# Redesigning a nanobody against a DUF3052 domain protein

Our target was a DUF3052 domain-containing protein from a Saprospiraceae bacterium.

Target sequence: MQPKSTPLAKKLGFKADLRICCLNQPVDYLTYFDEMPEGILWCTRPEPDLDIIHYFVTKKDKLAEDLPWLRTLIVANGVIWVSWPKKSSGWTSDVTEDVIRDLAIFHRLVDVKVASVNAVWSGLKLVIPLKYR

Starting nanobody, numbered sequentially along the chain: EVQLQASGGGFVQPGGSLRLSCAASGSTSIPKNVGWFRQAPGKEREFVSAIVWNSGERSYYADSVKGRFTISRDNSKNTVYLQMNSLRAEDTATYYCAPLTAGVLVSEYPYWGQGTQVTVSS

Co-folded model of the target and the binder:
Amino acid sequence: MQPKSTPLAKKLGFKADLRICCLNQPVDYLTYFDEMPEGILWCTRPEPDLDIIHYFVTKKDKLAEDLPWLRTLIVANGVIWVSWPKKSSGWTSDVTEDVIRDLAIFHRLVDVKVASVNAVWSGLKLVIPLKYR
Amino acid sequence: EVQLQASGGGFVQPGGSLRLSCAASGSTSIPKNVGWFRQAPGKEREFVSAIVWNSGERSYYADSVKGRFTISRDNSKNTVYLQMNSLRAEDTATYYCAPLTAGVLVSEYPYWGQGTQVTVSS
Repeated sequence: MQPKSTPLAKKLGFKADLRICCLNQPVDYLTYFDEMPEGILWCTRPEPDLDIIHYFVTKKDKLAEDLPWLRTLIVANGVIWVSWPKKSSGWTSDVTEDVIRDLAIFHRLVDVKVASVNAVWSGLKLVIPLKYR
Repeated sequence: EVQLQASGGGFVQPGGSLRLSCAASGSTSIPKNVGWFRQAPGKEREFVSAIVWNSGERSYYADSVKGRFTISRDNSKNTVYLQMNSLRAEDTATYYCAPLTAGVLVSEYPYWGQGTQVTVSS
């Protein structure tokens, strides 16, 4: 029996009782998940005290505008997953891992993990560094 | 770049039912992958339901509508339907349908159209 890859929800840390908001997600976002934990407290709009934000972006100016605001919405041990197009996807974007990392550091966030969301999207996990909590 | 149009909205009392229709413009075939979205005033557009083909037909539902809404496809009528039962006030919104083109962001999809208004009120 071949081993299965880690389910996307588990990669992203989605689990019951977390307050999770997806922002600017692709139109086909839910189809990326074979399994989705029950009991997630989904936000229908951005609001404070989120455990996880999954934010999609293709333009670095938009990322720069939004990122400091997104930081204000997560709890101290919360997570922002920033997703951007893979080069192999054929999409044009000026967002790269290095762009995200540099903007994150500027706004007192740090990247801690990179993950593949699917064939189109990469994700970079951002957290508030301990010294700022 | 298929443009889809949603129709069938209206006024309904809580607990009531409506069926929405999604059709392609002109003589084009409706895509295999279609999603329903809704937007209430002052809120972000949110996912409602999807019907997709990937080695078989599969349907998806937002948690807020599971058990109450059913998405279906009628190929003979070239139409995707959203059957909405047990409607609640929070279901009040403009409803849209769109192709689920891989990787296209909600903010970048240009052809939402006018949508169809669903109002649930006593």

Everything you will hear about structure and binding is a prediction from modeled complexes, with nothing measured.

## R58->S + L100->Y + L105->R

Let's begin with R58->S + L100->Y + L105->R. Predicted verdict: a large loss. In the template, our running best, CDR3 residue L100 lay against target V27 and D28, and L105 against target N24, P26, F56 and W121. R58, in CDR2, only grazed the target. The candidate had no reliable pose, though a charge at that largely nonpolar L105 site was a plausible culprit.

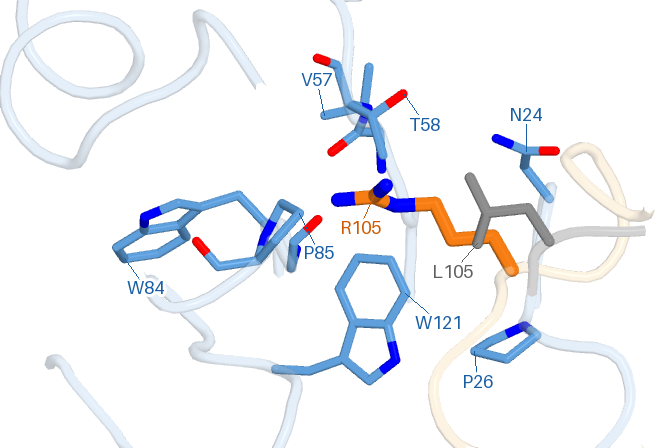
L105->R overlaid on the earlier pose near target N24, P26 and W121, with the old side chain gray, the new one orange and target residues blue. Throughout, dashed lines are the polar contacts of just the one model drawn; some don't hold up in repeat predictions, and the text doesn't count them.

## A102->P + G103->N

With A102->P + G103->N installed, the binder was predicted to be far inferior. Both CDR3 residues had brushed target D28 and W91, with G103 also close to Y32, V120 and W121. Proline restricts the backbone, and replacing glycine removes flexibility, so together they may have strained this loop. No convincing complex emerged to check that against.

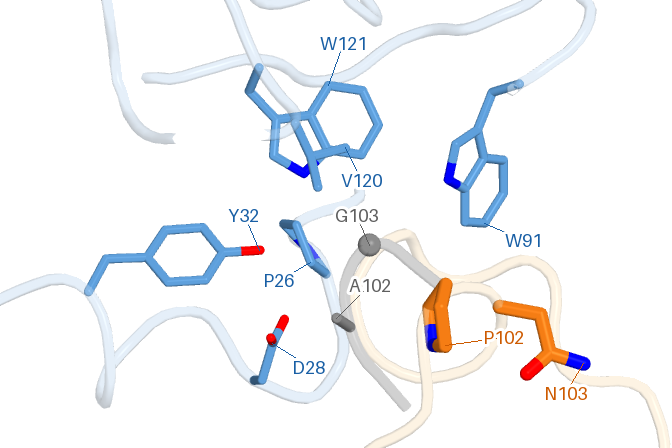
A102->P + G103->N overlaid on the earlier pose beside target D28, Y32 and W91.

## P99->Y + T101->N + G103->E

The P99->Y + T101->N + G103->E candidate showed reduced predicted binding. Binder P99 and T101 had made only light contact with target V27, and the new placement was uncertain. Glutamate at 103 could have been repelled by target D28, but the three changes could not be separated.

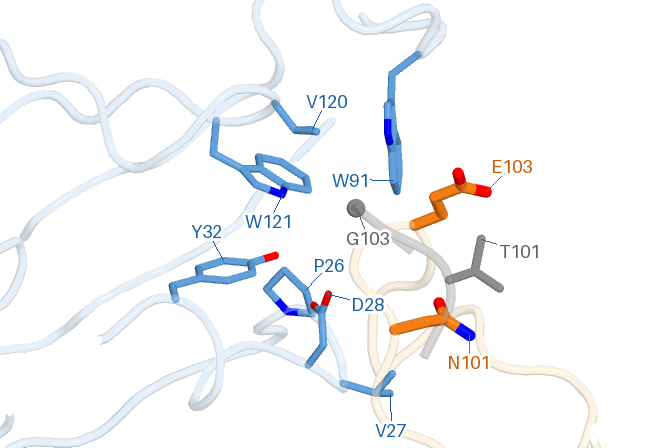
G103->E and T101->N with target V27, D28, Y32 and W91.

## V52->D + L100->V + V104->I

Next came V52->D + L100->V + V104->I. Computed verdict: a heavy loss. Binder V104 had rested on target W91 and shared a backbone hydrogen bond with V27, while V52, in CDR2, skimmed T31. The model could not place this candidate. Notice that both CDR3 swaps stayed hydrophobic, so either their shape mattered or the new charge at 52 did.

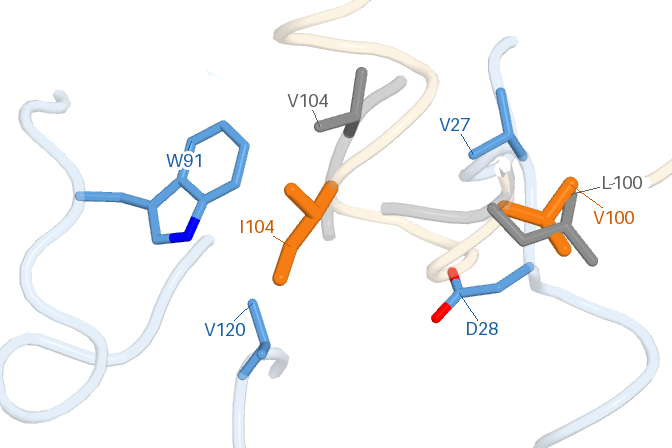
V104->I and L100->V overlaid on the earlier pose near target V27, D28 and W91.

## G103->S + V104->I + S107->G

Carrying G103->S + V104->I + S107->G, the binder was expected to be much poorer. Binder S107 had hydrogen-bonded to target N24, and glycine has no hydroxyl to offer. It might also have loosened the loop, although without a dependable pose the other two changes remained suspects.

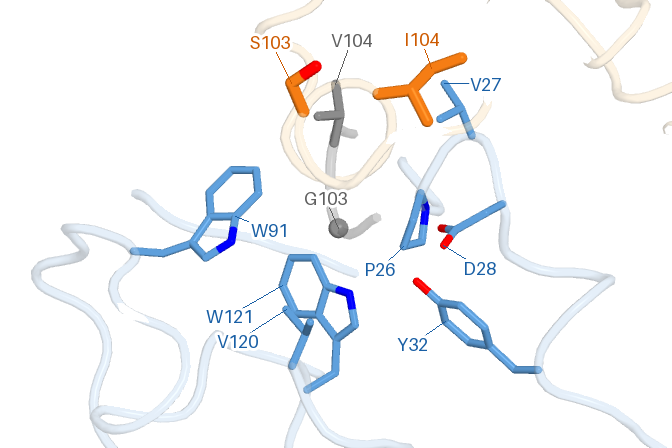
G103->S and V104->I overlaid on the earlier pose near target V27, Y32 and W91.

## R58->I + A102->F + V106->L

The R58->I + A102->F + V106->L candidate showed sharply reduced predicted binding. Binder V106 had leaned on target V27 and bonded to Q25, backbone to backbone, a bond that leucine could in principle keep. A bulky ring at 102 or the missing arginine might have mattered more, but no trustworthy pose was available.

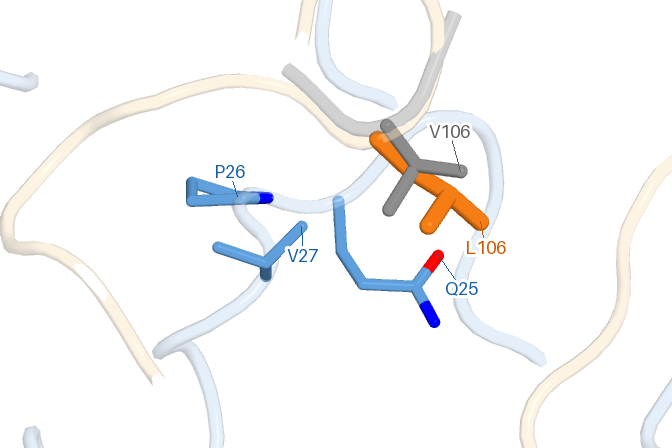
V106->L with target Q25, P26 and V27.

## R58->E + L100->R

Now take R58->E + L100->R. Modeled verdict: a large loss, with no settled pose. Binder R58 had sat near target F33 and D34, so reversing its charge risked repelling that aspartate. You might expect arginine at 100 to pair with target D28, but it also replaced a leucine that covered hydrophobic V27.

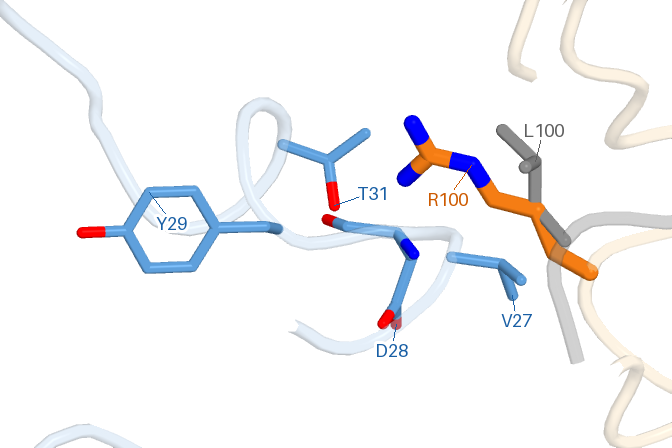
L100->R overlaid on the earlier pose near target V27, D28, Y29 and T31.

## R58->N + V104->I + L105->V

With R58->N + V104->I + L105->V in place, we had a far weaker predicted binder. Its position on the target was unresolved. Valine is shorter than leucine and may not have reached target F56 and W121 from position 105. Still, the other two positions had also figured in earlier losses.

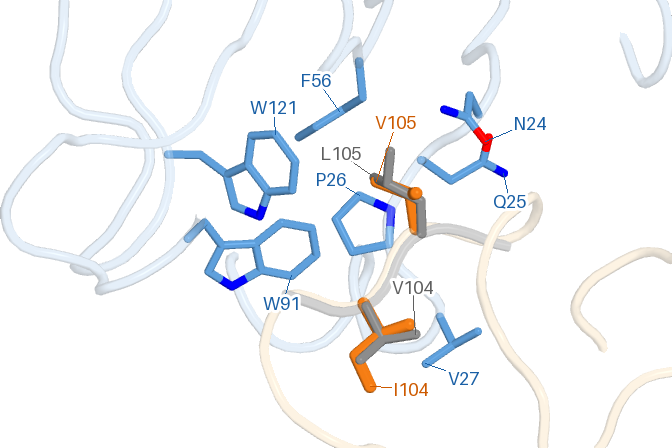
L105->V and V104->I with target P26, V27, F56, W91 and W121.

## V52->T + P99->Y

The V52->T + P99->Y candidate showed essentially unchanged predicted binding. Threonine, close to valine in shape, kept the faint contact with target T31, and tyrosine grazed V27 as proline had. Binder Y109 gained packing on V27, without a clear benefit. These peripheral positions seemed to tolerate the pair, and the template stayed as it was.

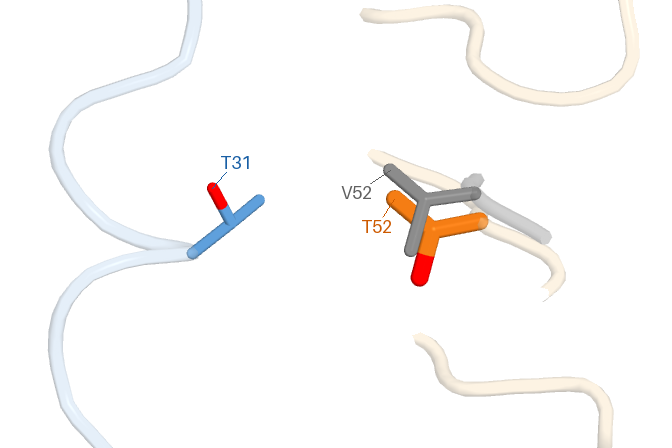
V52->T beside target T31.

## G103->L + L105->D + S107->Y

Then we had G103->L + L105->D + S107->Y. Predicted verdict: a steep loss. Aspartate put a charge where leucine had met target P26, F56 and W121, and tyrosine replaced the small serine that bonded to N24. Burying a charge is costly, which offered one explanation, but there was no credible complex to inspect.

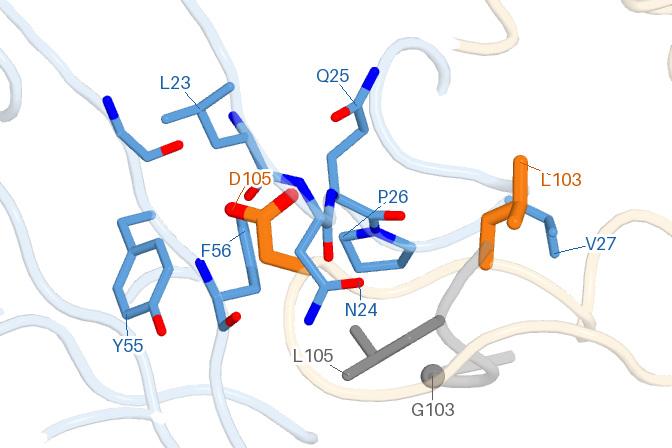
L105->D and G103->L overlaid on the earlier pose near target N24, P26 and F56.

## L100->I + L105->P

Given L100->I + L105->P, the binder was computed to be greatly inferior, and its pose was uncertain. Proline at 105 offered less reach toward the target's aromatic rings. It may also have bent the backbone between binder V104 and V106, which bonded to target V27 and Q25.

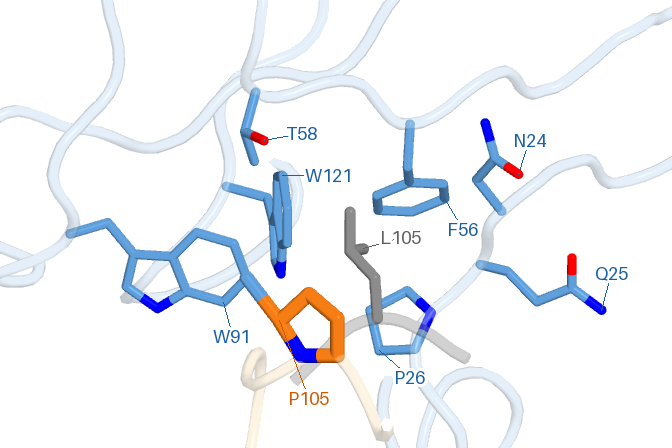
L105->P with target N24, P26, F56 and W121.

## L100->I + A102->K

The L100->I + A102->K candidate showed much lower predicted binding. Lysine beside target D28 sounded reasonable, and isoleucine merely moved a branch on the side chain covering V27, yet no firm pose resulted. Every replacement of L100 had now accompanied a large loss. That suggested a need for leucine's shape, though it was never changed alone.

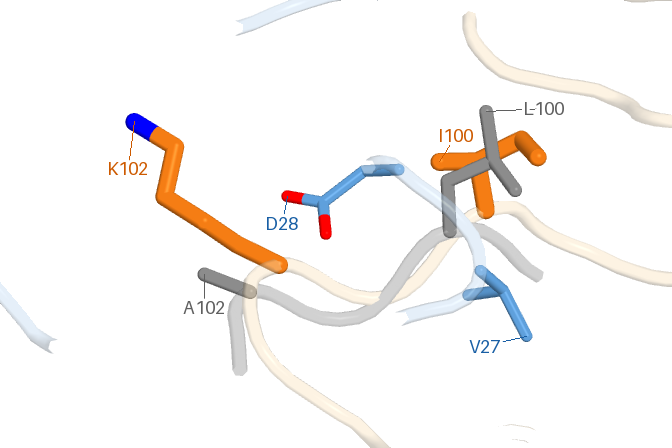
L100->I + A102->K with target V27 and D28.

## T101->R + G103->N

Consider T101->R + G103->N. Computed verdict: a gain, and this became the template. Where glycine had only skimmed the surface, binder N103 hydrogen-bonded to target Y32 and N118, made a backbone hydrogen bond with D28 and packed against V120. Its small amide, both donor and acceptor, seemed well matched to those polar groups.

Binder R101 touched target V27 and D28 as lightly as threonine had. Elsewhere, binder Y109 gained contact with V27, and V104 lost its packing on W91. The contacts pointed toward N103, but remember that it had fared badly alongside A102->P, so I would credit the pair.

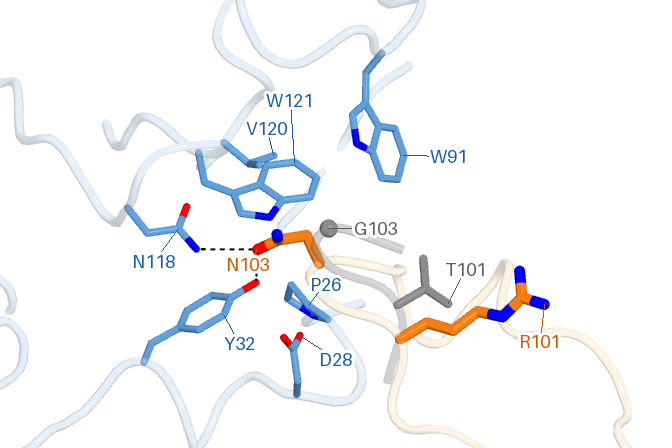
G103->N and T101->R with target D28, Y32, N118 and V120.

## K32->P + A102->P + V106->L

With K32->P + A102->P + V106->L added, the binder was predicted to be superior, and it became the template. Binder position 32, in CDR1, had no steady contact before or after, and P102 brushed target D28 as alanine had. L106 kept the backbone bond to target Q25 but gave up valine's packing on N24 and V27.

The new contacts appeared elsewhere. Binder N33 took up packing on target T31 as Y60 let go of it, and framework E46 packed against and hydrogen-bonded to target T44. Perhaps the prolines shaped the loops favorably. But P102 with N103 had lost badly before, as had a candidate carrying L106, and the contacts did not explain the reversal. The surrounding sequence apparently mattered.

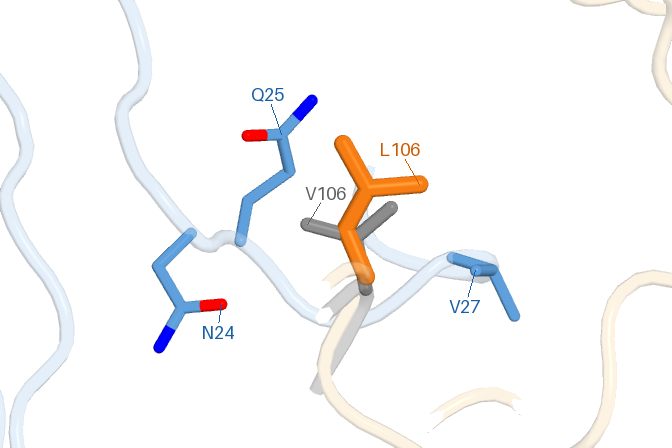
V106->L with target N24, Q25 and V27.

## V52->I + N54->F

The V52->I + N54->F candidate showed reduced predicted binding. Isoleucine preserved the packing that binder V52 now made on target T31. Binder N54, also in CDR2, had hydrogen-bonded to the backbone of target T31 and F33 and rested against D34. Phenylalanine had no polar group for those bonds and only grazed D34, making it the likelier cause.

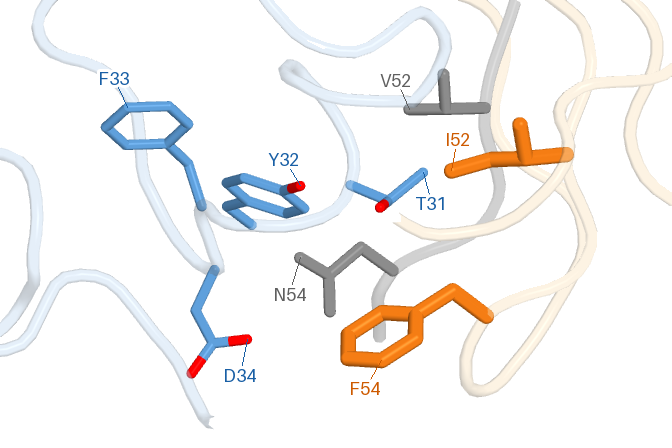
N54->F and V52->I with target T31, Y32, F33 and D34.

## N54->L + P99->L

We turn to N54->L + P99->L. Modeled verdict: a large loss. Leucine at 54 was about the size of asparagine, yet it made only faint contact with target T31, F33 and D34, suggesting that the amide was what counted. L99 brushed target V27 as before. The pose also shifted, separating binder E46 from target T44. Binder K43 moved away from the like-charged target R45, but that evidently did not compensate.

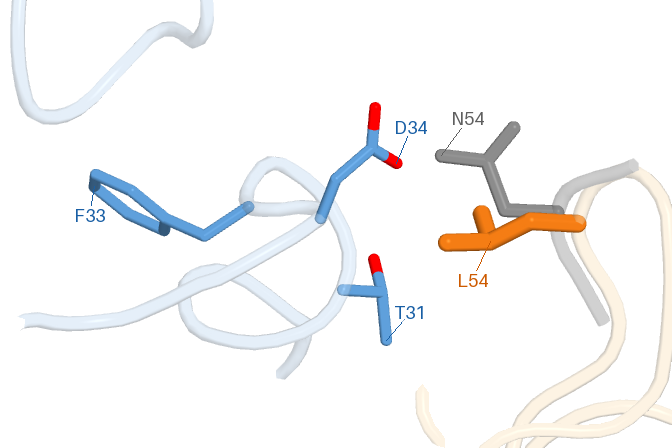
N54->L near target T31, F33 and D34, with the old binder overlaid on the new pose.

## N103->R + E108->Q

With N103->R + E108->Q installed, the binder was expected to be far inferior. In this template, N103 bonded to target D28, Y32, N118 and W121, whereas binder E108 only skirted T58 and W91. Arginine was probably too long to reproduce that network, though the uncertain pose left this an inference.

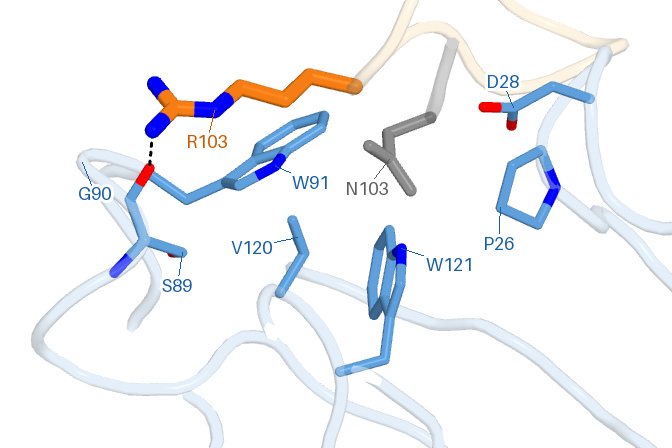
N103->R with target D28, W91, V120 and W121.

## P99->S + N103->V + L106->E

The P99->S + N103->V + L106->E candidate showed greatly reduced predicted binding. Valine could not supply the side-chain hydrogen bonds of N103, and glutamate brought a charge to the position whose backbone paired with target Q25. Either could have hurt, as could losing the rigid proline, and no reliable pose distinguished them.

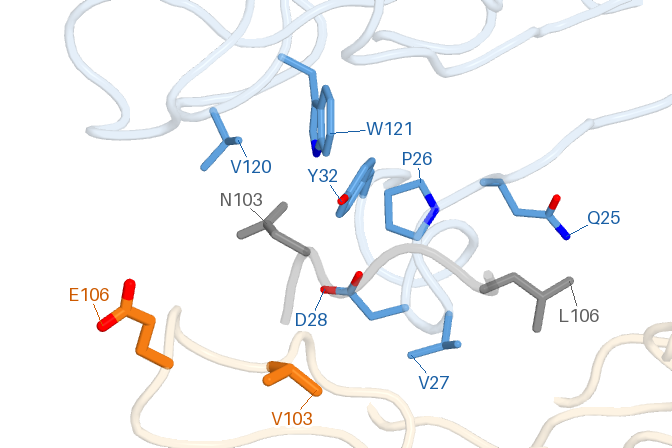
N103->V and L106->E overlaid on the earlier pose near target Q25, D28, Y32 and W121.

## What this target wants

The best design carried K32->P + T101->R + A102->P + G103->N + V106->L. It was predicted to bind far better than the start, with moderate confidence in its interface.

Final sequence: EVQLQASGGGFVQPGGSLRLSCAASGSTSIPPNVGWFRQAPGKEREFVSAIVWNSGERSYYADSVKGRFTISRDNSKNTVYLQMNSLRAEDTATYYCAPLRPNVLLSEYPYWGQGTQVTVSS

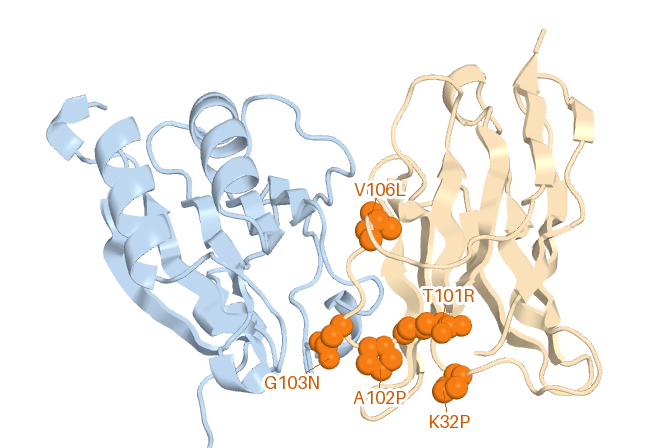
The final complex, with the target pale blue, the binder pale orange and side chains that differ from the start as orange spheres.

So what should you take home? The predictions favored a CDR3 whose backbone paired with target V27 and Q25 through binder positions 104 and 106. Around that, they favored leucine at 100 over target V27 and D28, and leucine at 105 against P26, F56, W91 and W121. Small polar side chains completed the loop's contacts: serine at 107 for target N24 and, in the right loop context, asparagine at 103 for Y32, N118 and W121.

In CDR2, the models favored asparagine at 54 for the backbone of target T31 and F33, and arginine at 58, which in the final design bonded to the backbone of D34. The framework contributed too. Binder F37, F47 and Y60 covered target V27, L30 and M36, D63 paired with the backbone of W42, and E46 bonded to T44 and formed a salt bridge with R45.

The predictions argued against hydrophobic replacements at binder 54, charged or shortened side chains at 105, charged or hydrophobic ones at 103, and replacing R58, L100, V104 or S107. All of these changes came in groups, so what the models favored was a combination, with no single residue's contribution established.